Biochemist: The target is a bacterial toxin, with this sequence: MIIWDREKNEWLKKERNISFEDIELAILEDRVIDILEHPNREKYLNQKLLIVEIENYAYVAPYVEDEEGNIFLKTIFPSRKYTKKYLRGGKNDK

The starting minibinder is: QDDRFEFRTFRPRNGSRTPYVLVIDREDGRPFMILQVEPGESDDEALARARRMAARVARAEAASR

Structural biologist: All structures and binding outcomes here are computed predictions, not measurements.

Biochemist: Against the starting binder, our first reference, is the variant with Arg13→Asn, Tyr20→Arg and Arg30→Ser affinity-enhancing, affinity-reducing or neutral?

Structural biologist: Strongly affinity-reducing, by prediction. The variant cannot be placed reliably on the target. Binder Arg13 and Arg30 normally form salt bridges with target Glu53 and Glu24, respectively, so removing both charges may contribute.

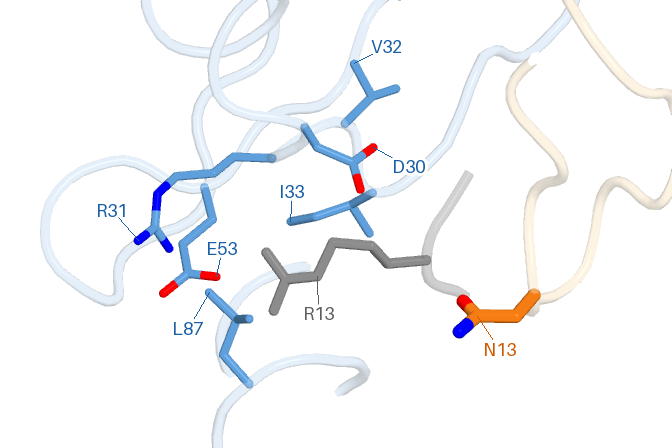
Binder Arg13→Asn on the reference pose, with the old side chain gray, the new one orange, and target residues including Val32, Ile33 and Glu53 blue. Dashes in these pictures mark polar contacts in a single prediction; the description keeps to bonds found in a majority of the models.

Biochemist: Tighter or looser binding after Arg13→Glu, Tyr20→Val and Val57→Arg?

Structural biologist: Much looser, as modelled, with no dependable binding geometry. Glutamate could repel target Glu53, and valine may be too short to match binder Tyr20's packing against target Ile35.

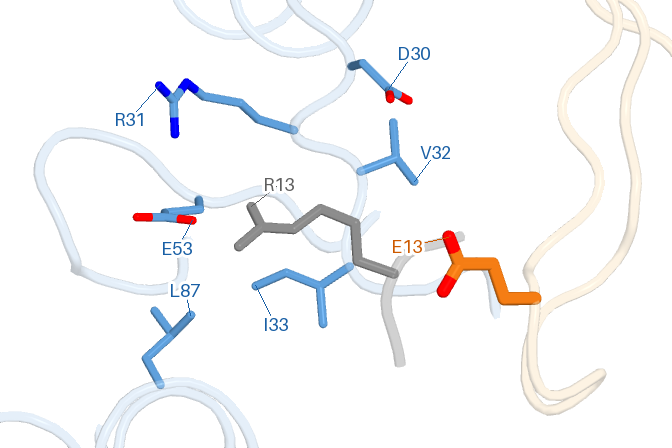
Binder Arg13→Glu on the reference pose, with target Val32, Ile33 and Glu53.

Biochemist: What is the expected outcome of Arg13→Pro, Gly29→Ala and Phe32→Met?

Structural biologist: Diminished binding is expected, and the pose is uncertain. Binder Arg13 makes backbone hydrogen bonds with target Val32 and Ile33. Proline lacks both the amide hydrogen and the charge, which may unsettle this loop.

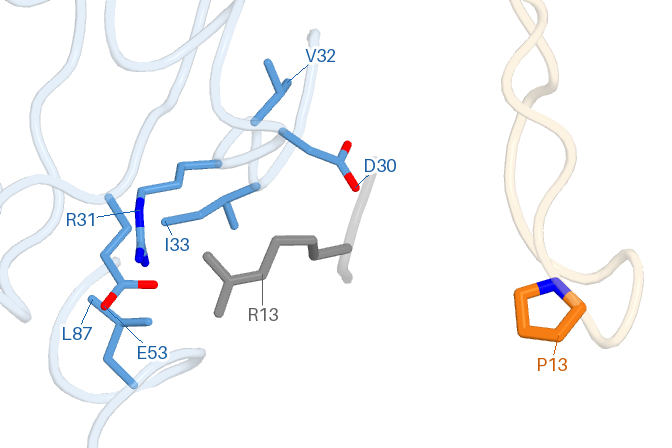
Binder Arg13→Pro on the reference pose, near target Val32, Ile33 and Glu53.

Biochemist: Tyr20→Leu, Pro31→His and Phe32→Trp: good or bad for binding?

Structural biologist: Bad; predicted binding drops sharply, and no convincing complex emerges. Pro31, in the binder's third strand, nestles among target Ile2, Glu24, Ile27 and Leu28. A larger, polar histidine may fit that mostly hydrophobic patch poorly.

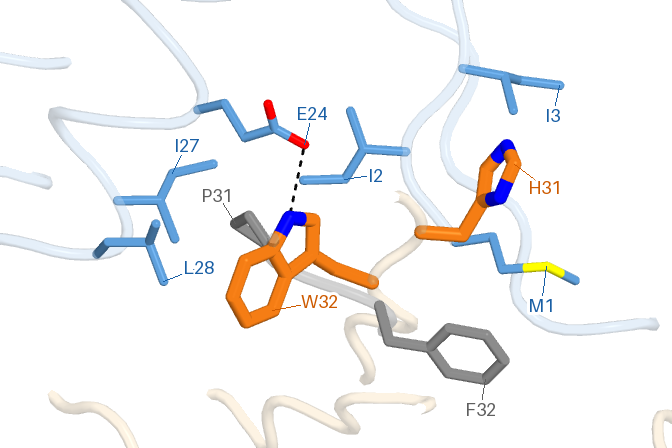
Binder Phe32→Trp and Pro31→His, with target Met1, Ile2, Glu24, Ile27 and Leu28.

Biochemist: How would you classify Tyr20→Met with Phe32→Tyr?

Structural biologist: Affinity-enhancing in the prediction, so this becomes the reference. On the binder's second strand, Tyr20 rests against target Ile35, while flexible Met20 also reaches target Val32 and Asp34. Binder Tyr32 preserves the backbone bond and packing with target Met1. The broader packing may outweigh binder Asn14's lost backbone bond to target Ile33, but neither mutation is tested alone.

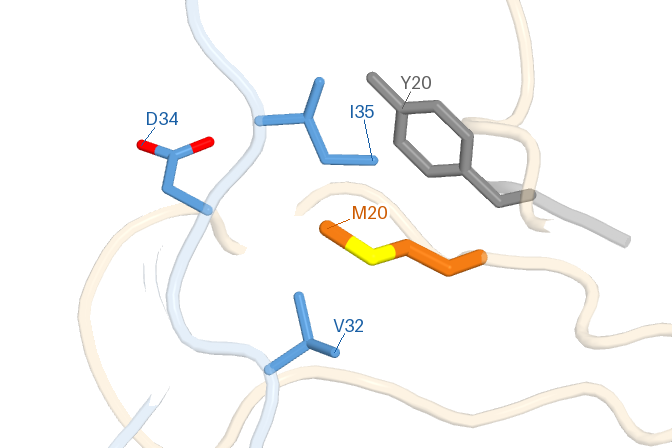
Binder Tyr20→Met beside target Val32, Asp34 and Ile35.

Biochemist: Do Pro12→Asn and Pro31→Ile tighten or loosen binding?

Structural biologist: They loosen it greatly in the model. Yet binder Asn12 adds a hydrogen bond to target Asp34, and binder Ile31 keeps proline's packing partners, so the contacts hardly explain it. Perhaps the rigid prolines help hold the binder's shape.

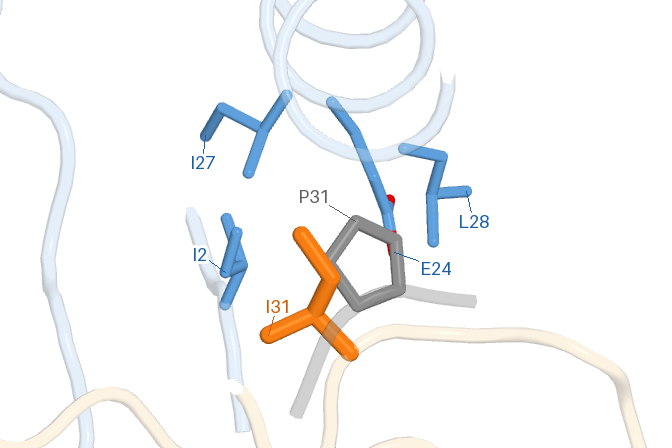
Binder Pro31→Ile among target Ile2, Glu24, Ile27 and Leu28.

Biochemist: What should I expect from Arg8→Val and Ile34→Met?

Structural biologist: Greatly diminished predicted binding, without a trustworthy pose. Binder Arg8 hydrogen-bonds to the backbone of target Leu28, which valine's side chain cannot do. Branched binder Ile34 may also fit against target Val32 and Ile35 better than methionine.

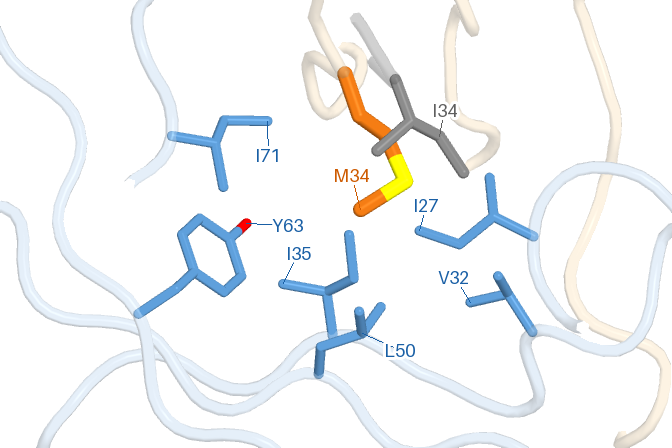
Binder Ile34→Met with target Ile27, Val32, Ile35 and Ile71.

Biochemist: Is Gly15→Tyr with Arg56→Asn a good idea for binding?

Structural biologist: No, computed affinity falls steeply. Both original residues only graze the target, but the variant loses packing elsewhere: binder Asn14 with target Tyr86, and binder Pro31 with target Ile2. Glycine may permit a loop shape that tyrosine disfavors.

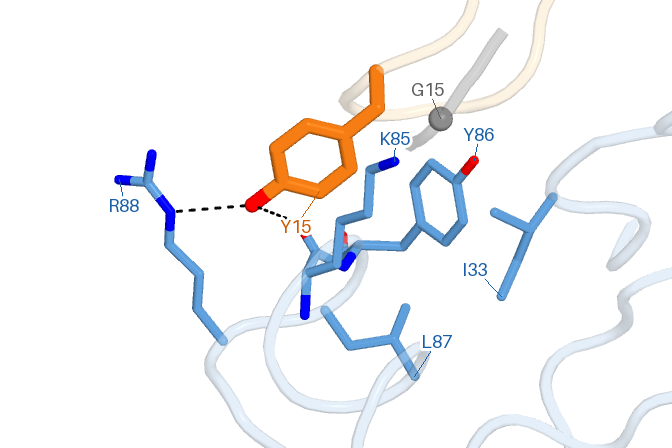
Binder Gly15→Tyr near target Ile33, Tyr86 and Leu87.

Biochemist: Are Arg30→Glu, Gln36→Tyr and Arg56→Pro together enhancing, reducing or neutral?

Structural biologist: Strongly reducing for predicted affinity, and the binder's placement is unresolved. Glutamate would put a like charge where binder Arg30 pairs with target Glu24, while proline could disrupt the binder's helix.

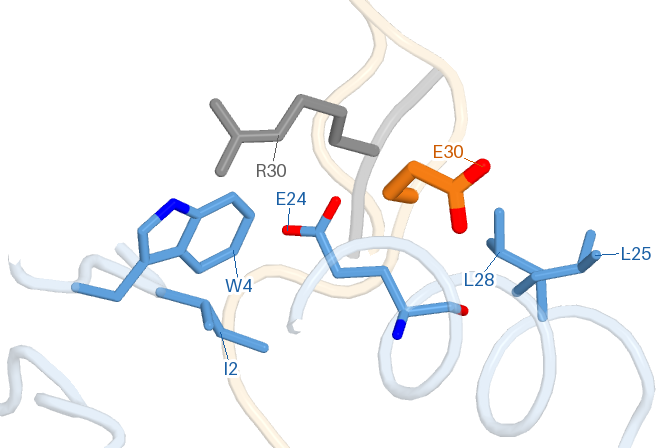
Binder Arg30→Glu on the reference pose, with target Ile2, Glu24 and Leu28.

Biochemist: Tighter or looser with Gly15→Lys, Ser16→Tyr and Pro31→Arg?

Structural biologist: Far looser, by prediction, with no reliable complex to inspect. Arginine may crowd the patch around target Ile27 and Leu28. The loop mutations could also disturb binder Ser16's backbone bond to target Ile33.

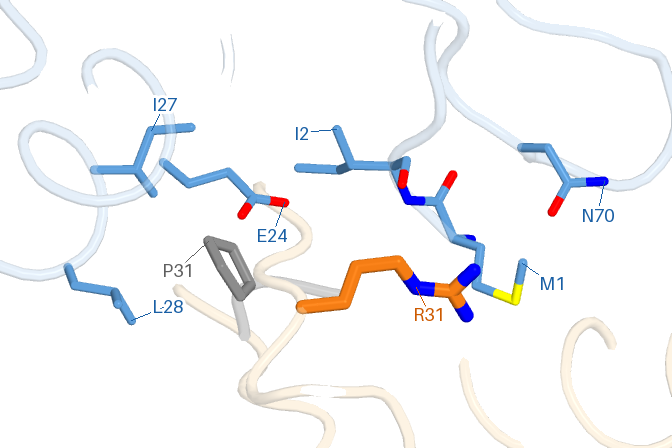
Binder Pro31→Arg on the reference pose, among target Ile2, Glu24, Ile27 and Leu28.

Biochemist: What is the likely outcome of Asn14→Ile, Met20→His and Val57→Ala?

Structural biologist: Improved binding is predicted, and all three carry forward into the reference. Binder Asn14 lies against target Tyr86 and Leu87; isoleucine keeps the Tyr86 contact and adds packing and a backbone bond with target Ile33. Binder Arg13 also gains a backbone bond to target Val32. Binder His20 retains only target Ile35, and binder Ala57 loses valine's packing against target Gly69, so better loop pairing is a plausible explanation, though the mutations cannot be separated.

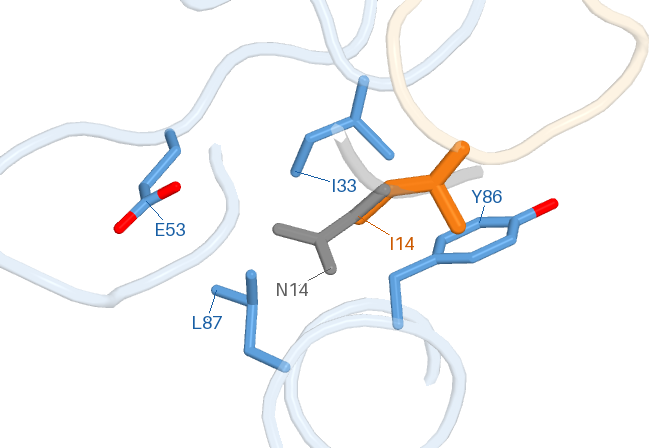
Binder Asn14→Ile beside target Ile33, Tyr86 and Leu87.

Biochemist: Arg8→Trp, Arg30→Lys and Glu61→Trp: helpful or harmful?

Structural biologist: Harmful; modelled binding drops. Binder Trp8 loses the hydrogen bond to target Leu28. Binder Lys30, although still positive, loses both the salt bridge to target Glu24 and the bond to target Ile2, suggesting that arginine's reach and geometry matter. Binder position 61 touches target Met1 either way.

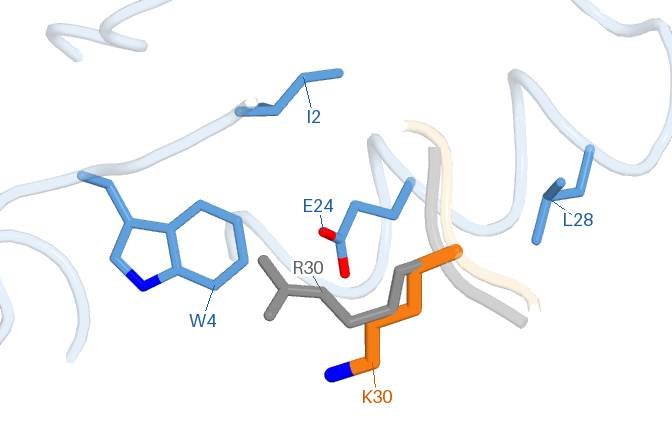
Binder Arg30→Lys with target Ile2, Trp4, Glu24 and Leu28.

Biochemist: How do you classify Ile14→Lys, Tyr32→Trp and Ala57→Thr?

Structural biologist: Affinity-enhancing, as computed, making this the reference. Binder Lys14 keeps isoleucine's contacts with target Ile33 and Tyr86, presumably packing through its hydrocarbon stem. Binder Trp32 extends backbone pairing from target Met1 to Ile2, and Thr57 in the binder's helix presses against target Glu68, which alanine only brushes. These gains may together outweigh lost hydrogen bonds from binder Ser16 and Arg30.

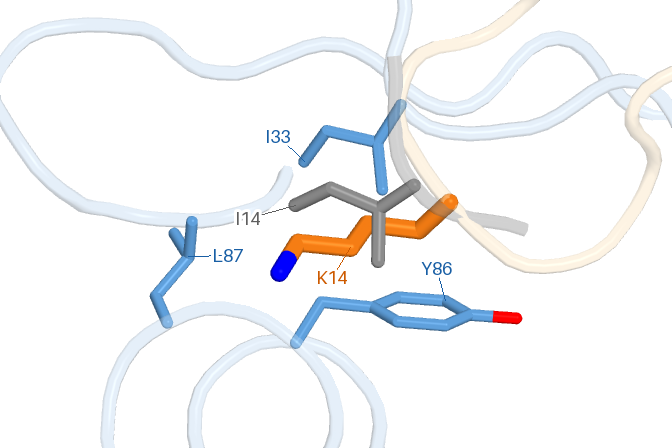
Binder Ile14→Lys beside target Ile33, Tyr86 and Leu87.

Biochemist: Is binding tighter or looser after Arg13→Lys, Arg30→Asn and Arg56→His?

Structural biologist: Looser in the prediction. Binder Lys13 keeps the backbone bonds but switches the salt bridge from target Glu53 to Asp30. Binder Asn30 touches target Glu24 without pairing charges. A new hydrogen bond from binder His56 to target Glu68 apparently fails to compensate.

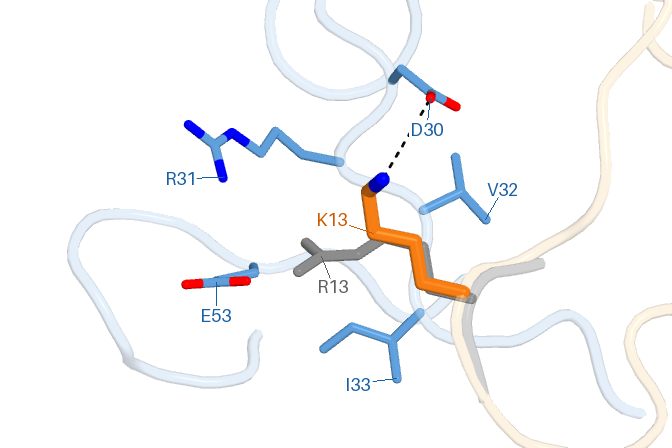
Binder Arg13→Lys with target Asp30, Val32, Ile33 and Glu53.

Biochemist: What do you expect of Phe10→Leu, Pro12→Met and Arg30→Lys?

Structural biologist: Much weaker predicted binding. On the binder's first strand, Phe10 sits against target Val32, which the smaller leucine scarcely reaches, and binder Lys30 again misses the salt bridge. Binder Met12 keeps proline's partners, but its neighbor Arg13 loses a backbone bond to target Ile33, possibly reflecting a changed loop shape.

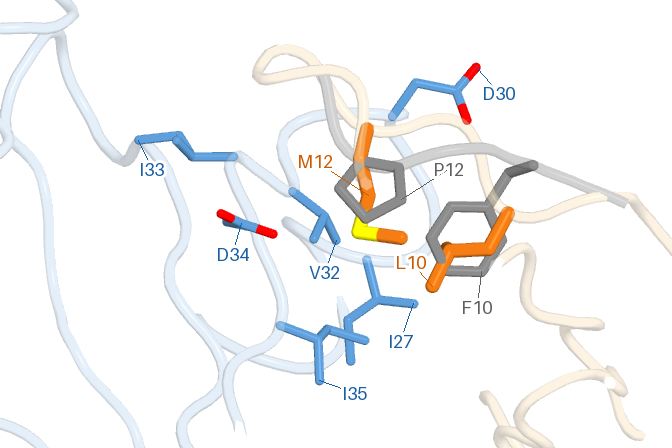
Binder Pro12→Met and Phe10→Leu, with target Val32, Ile33, Asp34 and Ile35.

Biochemist: Lys14→Arg, Met33→Leu and Thr57→Phe: good idea or bad?

Structural biologist: Bad for modelled binding, which drops a long way. Binder Arg14 loses the backbone bond and packing with target Ile33, and binder Phe57 gives up target Glu68, while binder Leu33 still meets target Gly69. The bulkier side chains at 14 and 57 may be hard to accommodate.

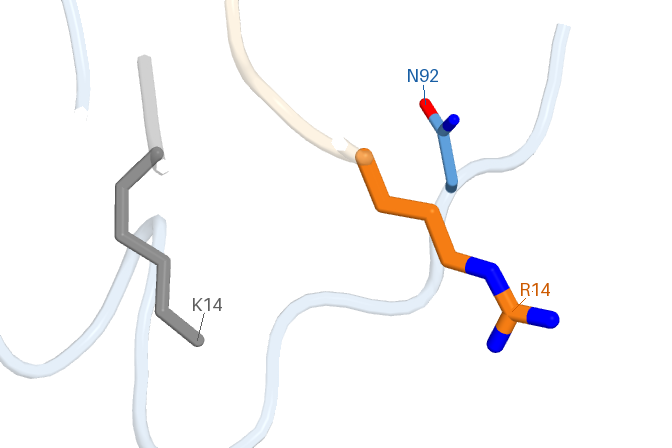
Binder Lys14→Arg, with the reference laid onto the variant's pose and target Asn92 drawn.

Biochemist: Do Phe10→Tyr, Arg13→Glu and Arg30→His enhance affinity, reduce it or leave it alone?

Structural biologist: They greatly reduce predicted affinity. The binder shifts: its Glu13 has no stable contact, and its Pro12 leaves target Val32, Asp34 and Ile35. Binder Tyr10 and His30 hydrogen-bond to target Asp30 and Glu24, respectively, but both arginine salt bridges disappear. Repulsion from target Glu53 may help displace the loop.

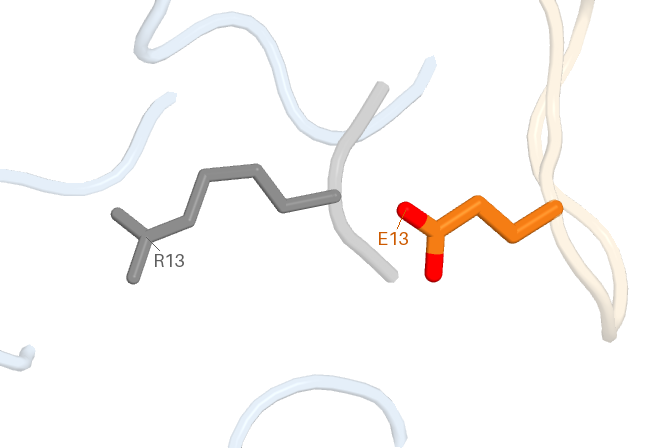
Binder Arg13→Glu, with the reference laid onto the variant's pose and no target residue near enough to draw.

Biochemist: Tighter or looser after Pro12→Trp, Lys14→Gln and Pro31→Ala?

Structural biologist: Much looser, as computed, with no well-defined pose. Tryptophan may overfill binder Pro12's place against target Val32, Asp34 and Ile35, while alanine offers less surface to target Ile27 and Leu28. Both also remove proline's backbone restraint.

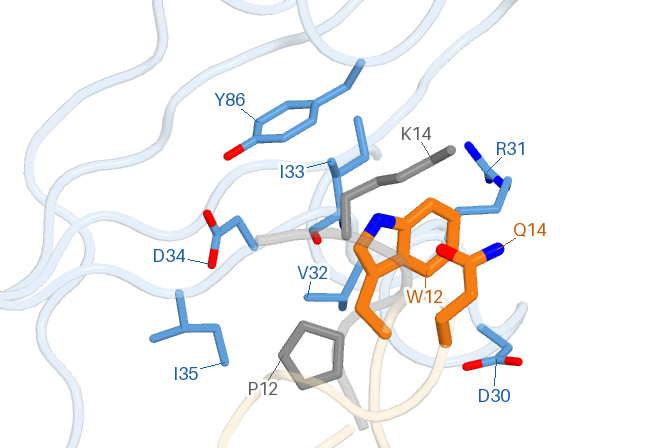
Binder Pro12→Trp and Lys14→Gln on the reference pose, with target Val32, Ile33, Ile35 and Tyr86.

Biochemist: Which design comes out best overall?

Structural biologist: The one that differs from the start by Asn14→Lys, Tyr20→His, Phe32→Trp and Val57→Thr. Its predicted binding is far better than the starting design's, and its interface is modelled with confidence. Its sequence is: QDDRFEFRTFRPRKGSRTPHVLVIDREDGRPWMILQVEPGESDDEALARARRMAARTARAEAASR

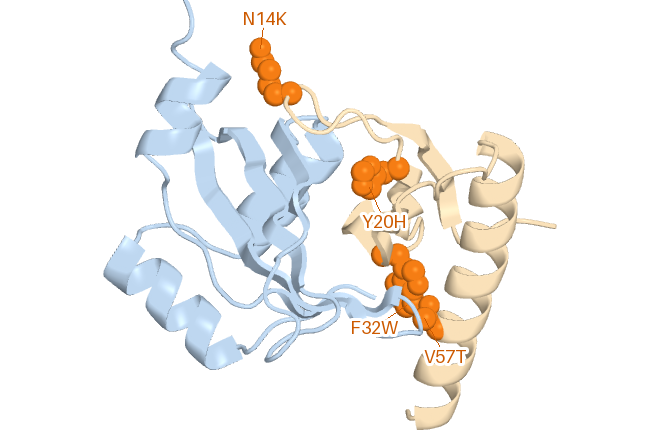
The whole final complex, with the target pale blue, the binder pale orange and side chains that differ from the start as orange spheres.

Biochemist: So what does this target want from a binder?

Structural biologist: The predictions favor backbone pairing at two places: binder loop positions 13 and 14 with target Val32 and Ile33, and binder position 32 with target Met1 and Ile2. They favor arginines at binder 13 and 30, facing target Glu53 and Glu24, and compact prolines at binder 12 and 31. Hydrophobic binder Phe10, Leu22, Ile24 and Ile34 cover target Ile27, Leu28, Val32 and Ile71.

There is more latitude elsewhere in the binder. Improved variants carry isoleucine or lysine at 14, methionine or histidine at 20, an aromatic ring at 32, and a small residue such as threonine at 57.

The predictions argue against replacing those prolines, enlarging binder Gly15, or exchanging either salt-bridging arginine, whether for an acid or even for lysine. Because every variant combines mutations, each of these preferences remains an inference.